# A minibinder against a bacterial rhodanese-related sulfurtransferase

The starting design was an 82-residue helical minibinder that rested mainly through its third helix on a bacterial rhodanese-related sulfurtransferase. All structures and binding outcomes here were computed predictions, not measurements.

Target sequence: MPNGTMSNLERLQAWYQAQCNEDWEHQFGVKISTLDNPGWKLEIDLEGTELEKAQFDELKVNYDSESDWIICQVKDRKFVGASGPLLLDKMVAAFLEWSDSIQKIQARDAVNCASAKSVKRQE

Starting design: MTNDEAYRILARRFGFRFTLRDVIYNAETRGQAGLAQLRRVVGLLQREAIMESNPEKAAGFKALKRDLKALYREVARRLAAQ

Folding the sequences together gives this model.
């Protein structure tokens, strides 16, 4: 990793902290576990977050391979990923890149809405 | 859902020409090559079960995966002892 760049684990921790509001973290969260494929499973609850209704294009690469496979989907208000043993970071990256893209869209929409209200007031 | 039914769904999704009976027979008779085929089937069952939205199909994949993994462990143990 280059100096001054957050790792994907650090970014995931920051995302999780941002969801914590004295309520959400008592019902929801992030689960990382191993599979006896071997591999990893990643589940992230999206209910009550800014991602709850956002669209995610399925990531599905090398699915039939022994070790370098990955699949990520959004279903049932969860981000669900599974992968071979060396691809946990890639699943986390896929989630974070998606989350970042949605935040950029929502930030743009908030600015546009504020600008529209400002114009109405000036008349 | 039976093991045969679960296997037929999996085989259709992946275009397998080999039957569940072939998988079992090869695992018991073809050494490491048979074990490799069984390992592939077990892995795909787990991945399909994780991603499956239909609960009956997910349960069927899990049940078949469990039985074939038990076979895998038995065969692997025998091969390691030779």
């Amino acid at each position: 990793m280059p100096n001054g760049t957050m790792s994907n684990l650090e970014r995931l921790q920051a995302w999780y902290q941002a969801q914590c509001n004295e309520d959400w973290e008592h019902q929801f969260g992030v689960k990382i576990s191993t599979l006896d494929n071997p591999g990893w499973k990643l589940e992230i609850d999206l209910e009550g977050t800014e991602l709850e209704k956002a669209q995610f294009d399925e990531l599905k690469v090398n699915y039939d391979s022994e070790s370098d496979w990955i699949i990520c989907q959004v279903k049932d208000r969860k981000f669900v990923g599974a992968s071979g043993p060396l691809l946990l970071d890639k699943m986390v990256a896929a989630f974070l890149e998606w989350s970042d893209s949605i935040q950029k869209i929502q930030a743009r929409d908030a600015v546009n809405c504020a600008s529209a209200k400002s114009v109405k007031r000036q008349e | 859902m039976t093991n045969d039914e679960a296997y037929r769904i999996l085989a259709r999704r992946f275009g397998f020409r080999f039957t569940l009976r072939d998988v079992i027979y090869n695992a018991e008779t073809r050494g490491q090559a048979g074990l490799a085929q069984l390992r592939r089937v077990v892995g795909l069952l787990q991945r399909e079960a994780i991603m499956e939205s239909n609960p009956e199909k997910a349960a069927g994949f899990k049940a078949l995966k469990r039985d074939l993994k038990a076979l895998y462990r038995e065969v692997a143990r025998r091969l390691a002892a030779q």

In the middle of helix 3, binder Q46, R47 and E48 hydrogen-bonded to two target loops, one carrying D36 and N37, the other Y63 and S65. At the helix end, binder I50 and M51 lay against the target's strands, while F14 reached from helix 1 to target Y63. Salt bridges joined binder R39 to target E66, binder R40 to target D64, and binder K65 and K69 to target D36.

Each mutant was made from the template, meaning the best design up to that point, and compared with it.

## Helix 3 along target L35 to N37

After G43N, the binder showed a predicted gain in affinity over the starting design. The glycine had only grazed target N37, whereas the asparagine rested against it, probably filling a gap with a suitably polar group. This mutant became the template.

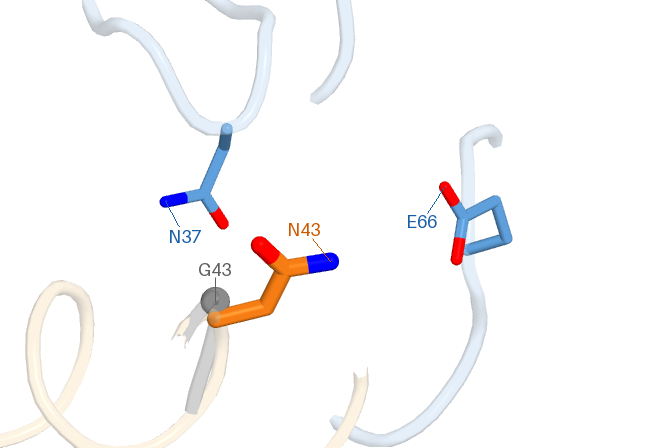
G43N beside target N37 and E66, with the old side chain in gray, the new one in orange and target residues in blue. These views use one predicted model apiece and draw its polar contacts as dashes; a bond that most other predictions lack is treated as absent in the text.

The I50K mutant was modelled to bind far less strongly than the template. I50 had sat against target L35 and A82, with a backbone hydrogen bond to target K75. The mutant could not be placed reliably, plausibly because this nonpolar patch offered nothing to offset a buried charge.

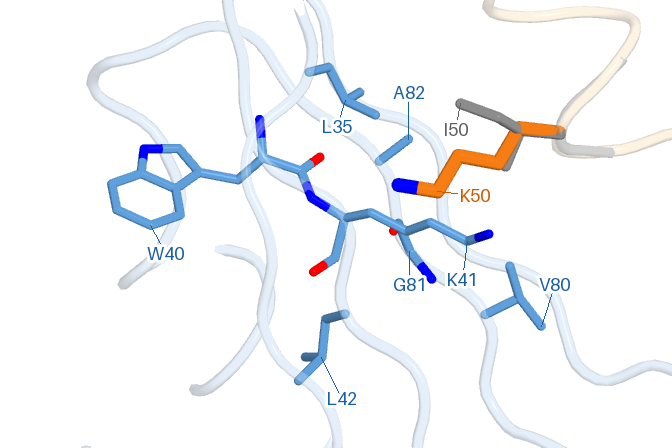
I50K laid onto the template's pose, with target L35, W40, K41, L42, V80, G81 and A82.

Given Q46W, the mutant was expected to fall far short of the template in binding. The glutamine had touched target L35 and hydrogen-bonded to target D36 and N37. No dependable pose emerged with tryptophan, which was probably too bulky and could not reproduce the amide's bonds.

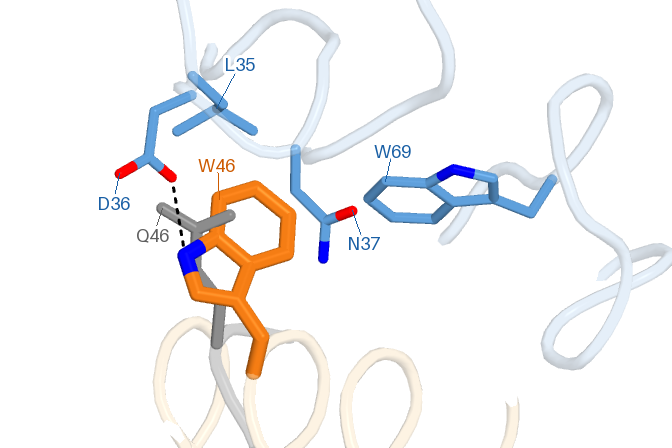
Q46W with target L35, D36, N37 and W69.

## Around target Y63 and D64

F14K, in helix 1, brought a large predicted loss in affinity relative to the template. Like the phenylalanine, the lysine lay against target Y63, and it added a salt bridge to target D64, but binder L44 lost its contact with that aspartate. The new charge pair apparently could not make up for poorer hydrophobic packing.

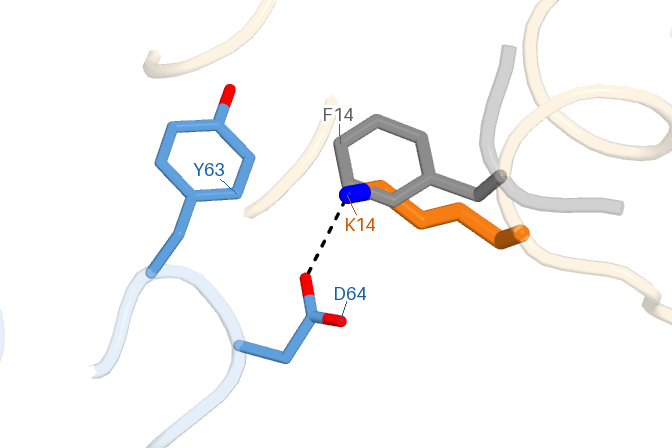
F14K with target Y63 and D64.

With R40A, in helix 3, computed binding was much weaker than the template's. Alanine removed the salt bridge to target D64, and the binder's placement became uncertain, suggesting that the bridge helped anchor the helix.

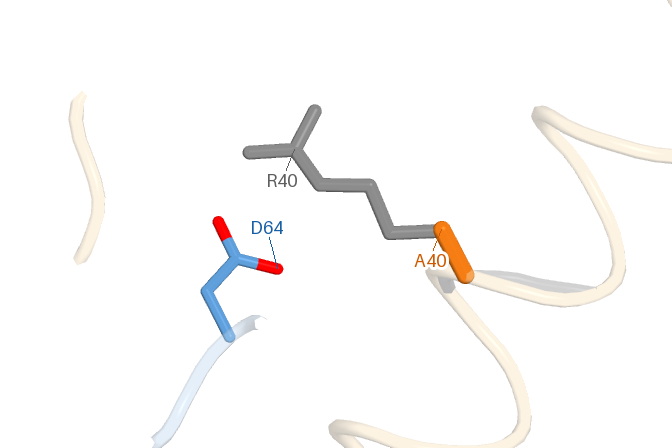
R40A laid onto the template's pose, with target D64.

R40Q was expected to fall short of the template in binding. Glutamine kept no stable target contact in place of the bridge to D64, although binder M51 picked up target A82. The loss was smaller than with alanine, so a long polar side chain may have been a partial substitute.

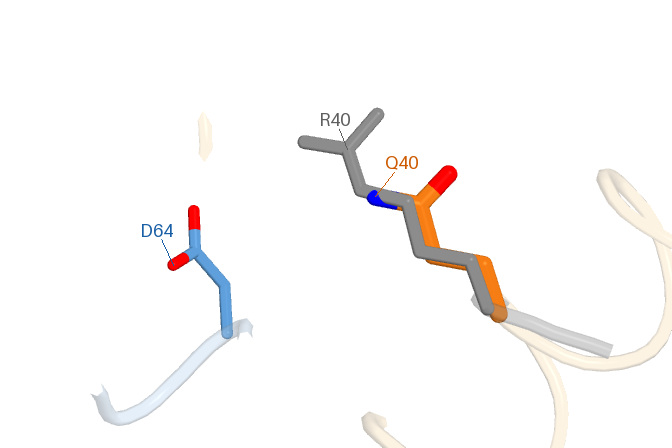
R40Q with target D64.

## The end of helix 3 and the adjoining loop

After E52A, in the loop beyond helix 3, predicted affinity dropped below the template's. The glutamate had only brushed target K75, and the alanine hydrogen-bonded to that residue through its backbone. These contacts did not explain the loss.

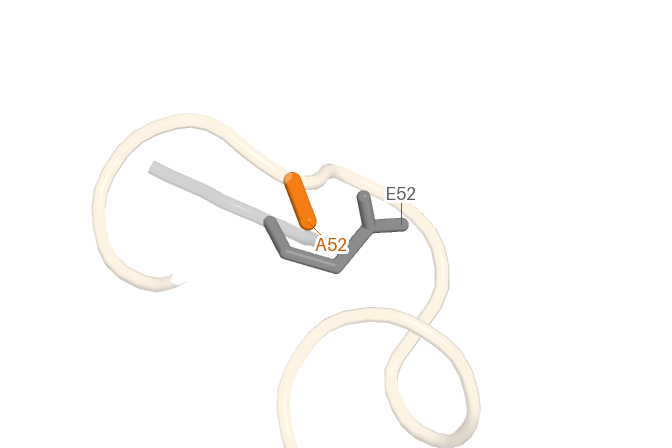
E52A, with no target residue near enough to be drawn.

The E48I mutant was predicted to bind far more weakly than the template. E48 had hydrogen-bonded to target Y63, which an isoleucine side chain cannot do, and the mutant had no trustworthy pose. The tyrosine probably needed a polar partner on this side.

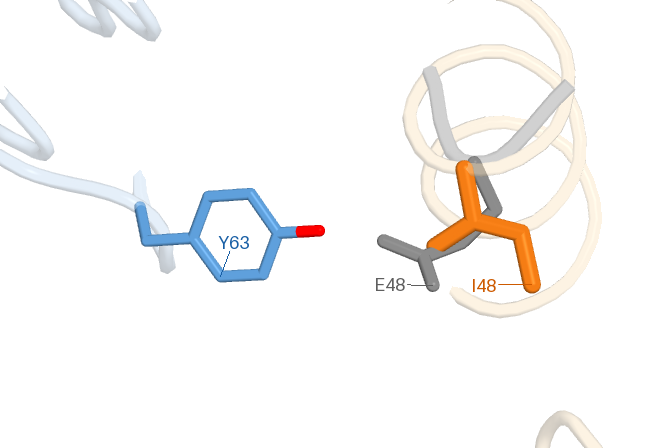
E48I with target Y63.

Given M51W, the binder was expected to surpass the template in affinity. Methionine had contacted target I71, Q73, V80 and G81. Tryptophan kept I71 and Q73, traded the others for target E58 and K60, and made backbone hydrogen bonds to target Q73 and K75. Elsewhere, binder N43 gained a hydrogen bond to the backbone of target N37, and binder E48 settled against target Y63. The broad ring likely covered the strands better, and the template now carried G43N+M51W.

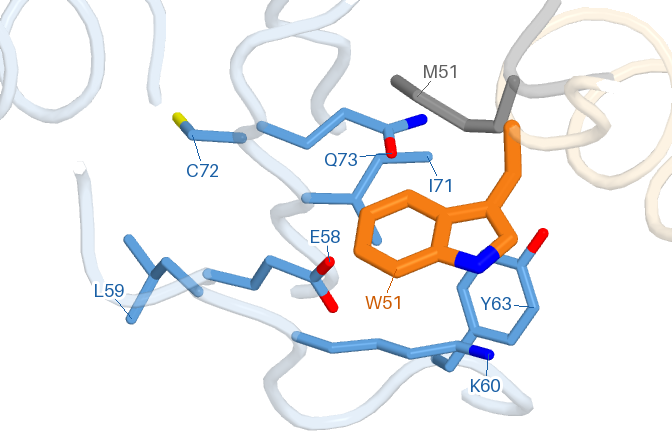
M51W with target E58, L59, K60, Y63, I71, C72 and Q73.

## Target Y63 and the neighboring strands

F14L gave a predicted gain in affinity over the template. Leucine preserved the contact with target Y63, which binder L44 now also reached, and the backbone of binder N43 gained a hydrogen bond to target N37. Binder E48 lost its packing against the tyrosine, and binder W51 its backbone bond to target Q73. Taken with F14K, this suggested that a compact hydrophobic residue fitted best here. The template became F14L+G43N+M51W.

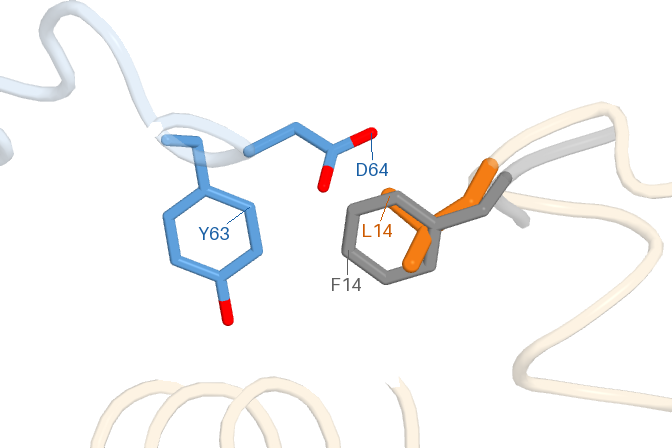
F14L with target Y63 and D64.

For W51L, modelled binding was far weaker than the template's. Leucine retained target I71 and Q73 and touched target Y63, but no longer reached target E58 and K60. Binder N43 also lost its backbone bond to target N37. Like methionine, leucine seemed too small to span this surface.

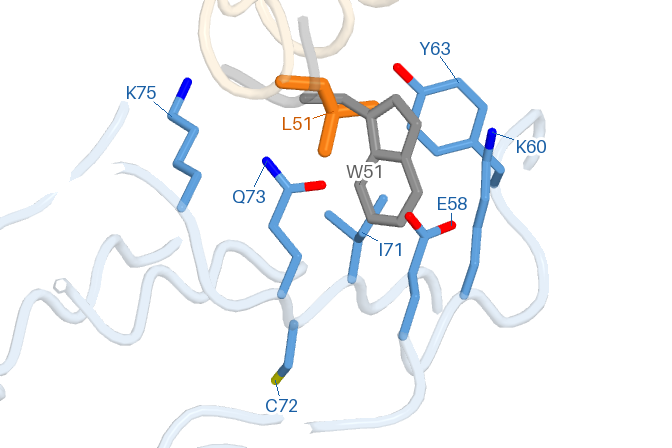
W51L with target E58, K60, Y63, I71, C72, Q73 and K75.

## Helix 3 against the two target loops

With R47I, the binder was expected to trail the template by a wide margin. The arginine had lain against target N37, Y63 and W69, hydrogen-bonding to N37 and to the backbone of target Y63 and S65. Isoleucine met target I71 instead, and the binder shifted. Binder R39 and R40 found new contacts along target Y63 to E66, but L14 left the tyrosine and N43 lost its hydrogen bonds to target N37. The arginine had probably fixed the helix between the loops.

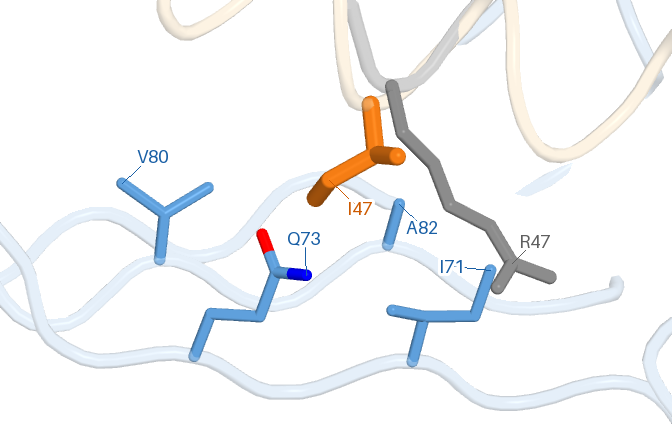
R47I with the template laid onto the new pose, showing target I71, Q73, V80 and A82.

After R40I, computed affinity fell far below the template's. The salt bridge to target D64 was gone, and the mutant could not be positioned with any certainty. As with alanine and glutamine, the missing positive charge was the likely cause.

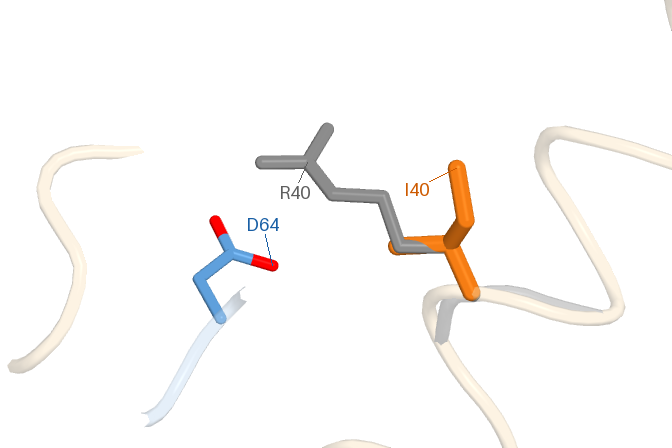
R40I laid onto the template's pose, with target D64.

The N43D mutant was predicted to bind much less strongly than the template. The asparagine had hydrogen-bonded to target N37 through both side chain and backbone, whereas aspartate yielded no reliable pose. Its carboxylate cannot donate a hydrogen bond and may also have been repelled by target D36.

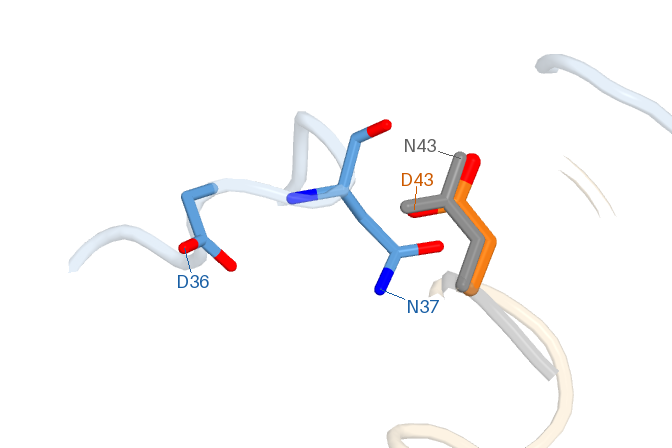
N43D laid onto the template's pose, with target D36 and N37.

Given R47F, binding was expected to fall far short of the template's. The ring exchanged arginine's loop contacts for target I71, Q73 and A82, and the binder moved. Binder R39 and R40 made new contacts, but R40 lost its bridge to target D64, L14 its contact with target Y63, and N43 its backbone bond to target N37. Aromatic bulk appeared no better able than isoleucine to replace the hydrogen bonds.

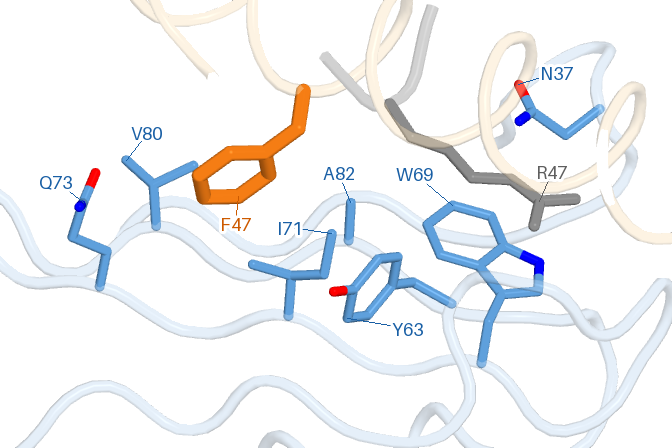
R47F with target N37, Y63, W69, I71, Q73, V80 and A82.

## The binder loop beside target K75

After S53W, predicted affinity was about level with the template's. The serine had scarcely reached target K75, while the tryptophan leaned against it. Contact with a flexible lysine at the rim was perhaps worth little, and the mutation was not kept.

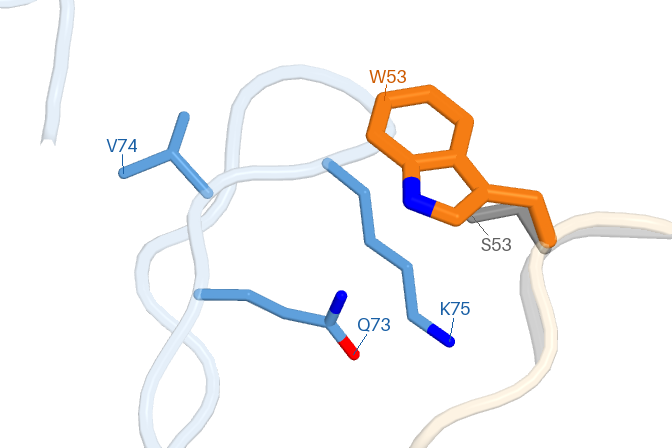
S53W with target Q73, V74 and K75.

## The whole interface

The best design was F14L+G43N+M51W. It was predicted to bind far better than the starting design, and its interface was modelled with confidence.

Final design: MTNDEAYRILARRLGFRFTLRDVIYNAETRGQAGLAQLRRVVNLLQREAIWESNPEKAAGFKALKRDLKALYREVARRLAAQ

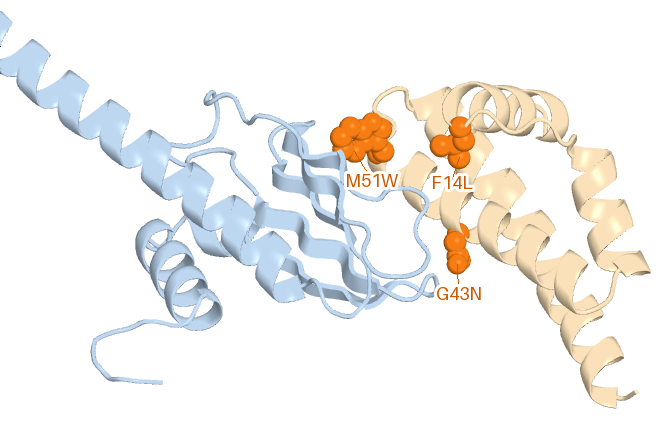
The final complex, with the target in pale blue, the binder in pale orange and the side chains changed by F14L+G43N+M51W as orange spheres.

The predictions favored a helix that offered polar side chains to the target's acidic loops and hydrophobic ones to its strands. On the polar side, the binder did best with arginine at 47 between the loops, arginine at 40 opposite target D64, neutral amides at 43 and 46 beside target N37, and glutamate at 48 for target Y63. Binder R39, K65 and K69 added salt bridges but were never varied. On the hydrophobic side, the preferred residues were isoleucine at 50 over target L35 and A82, tryptophan at 51 across the strands, and leucine at 14 against target Y63.

The predictions disfavored lysine at binder positions 14 and 50, aspartate at 43, a smaller side chain at 51, alanine at 52, loss of the charge at 40, and hydrophobic replacements for the hydrogen-bonding residues at 46, 47 and 48.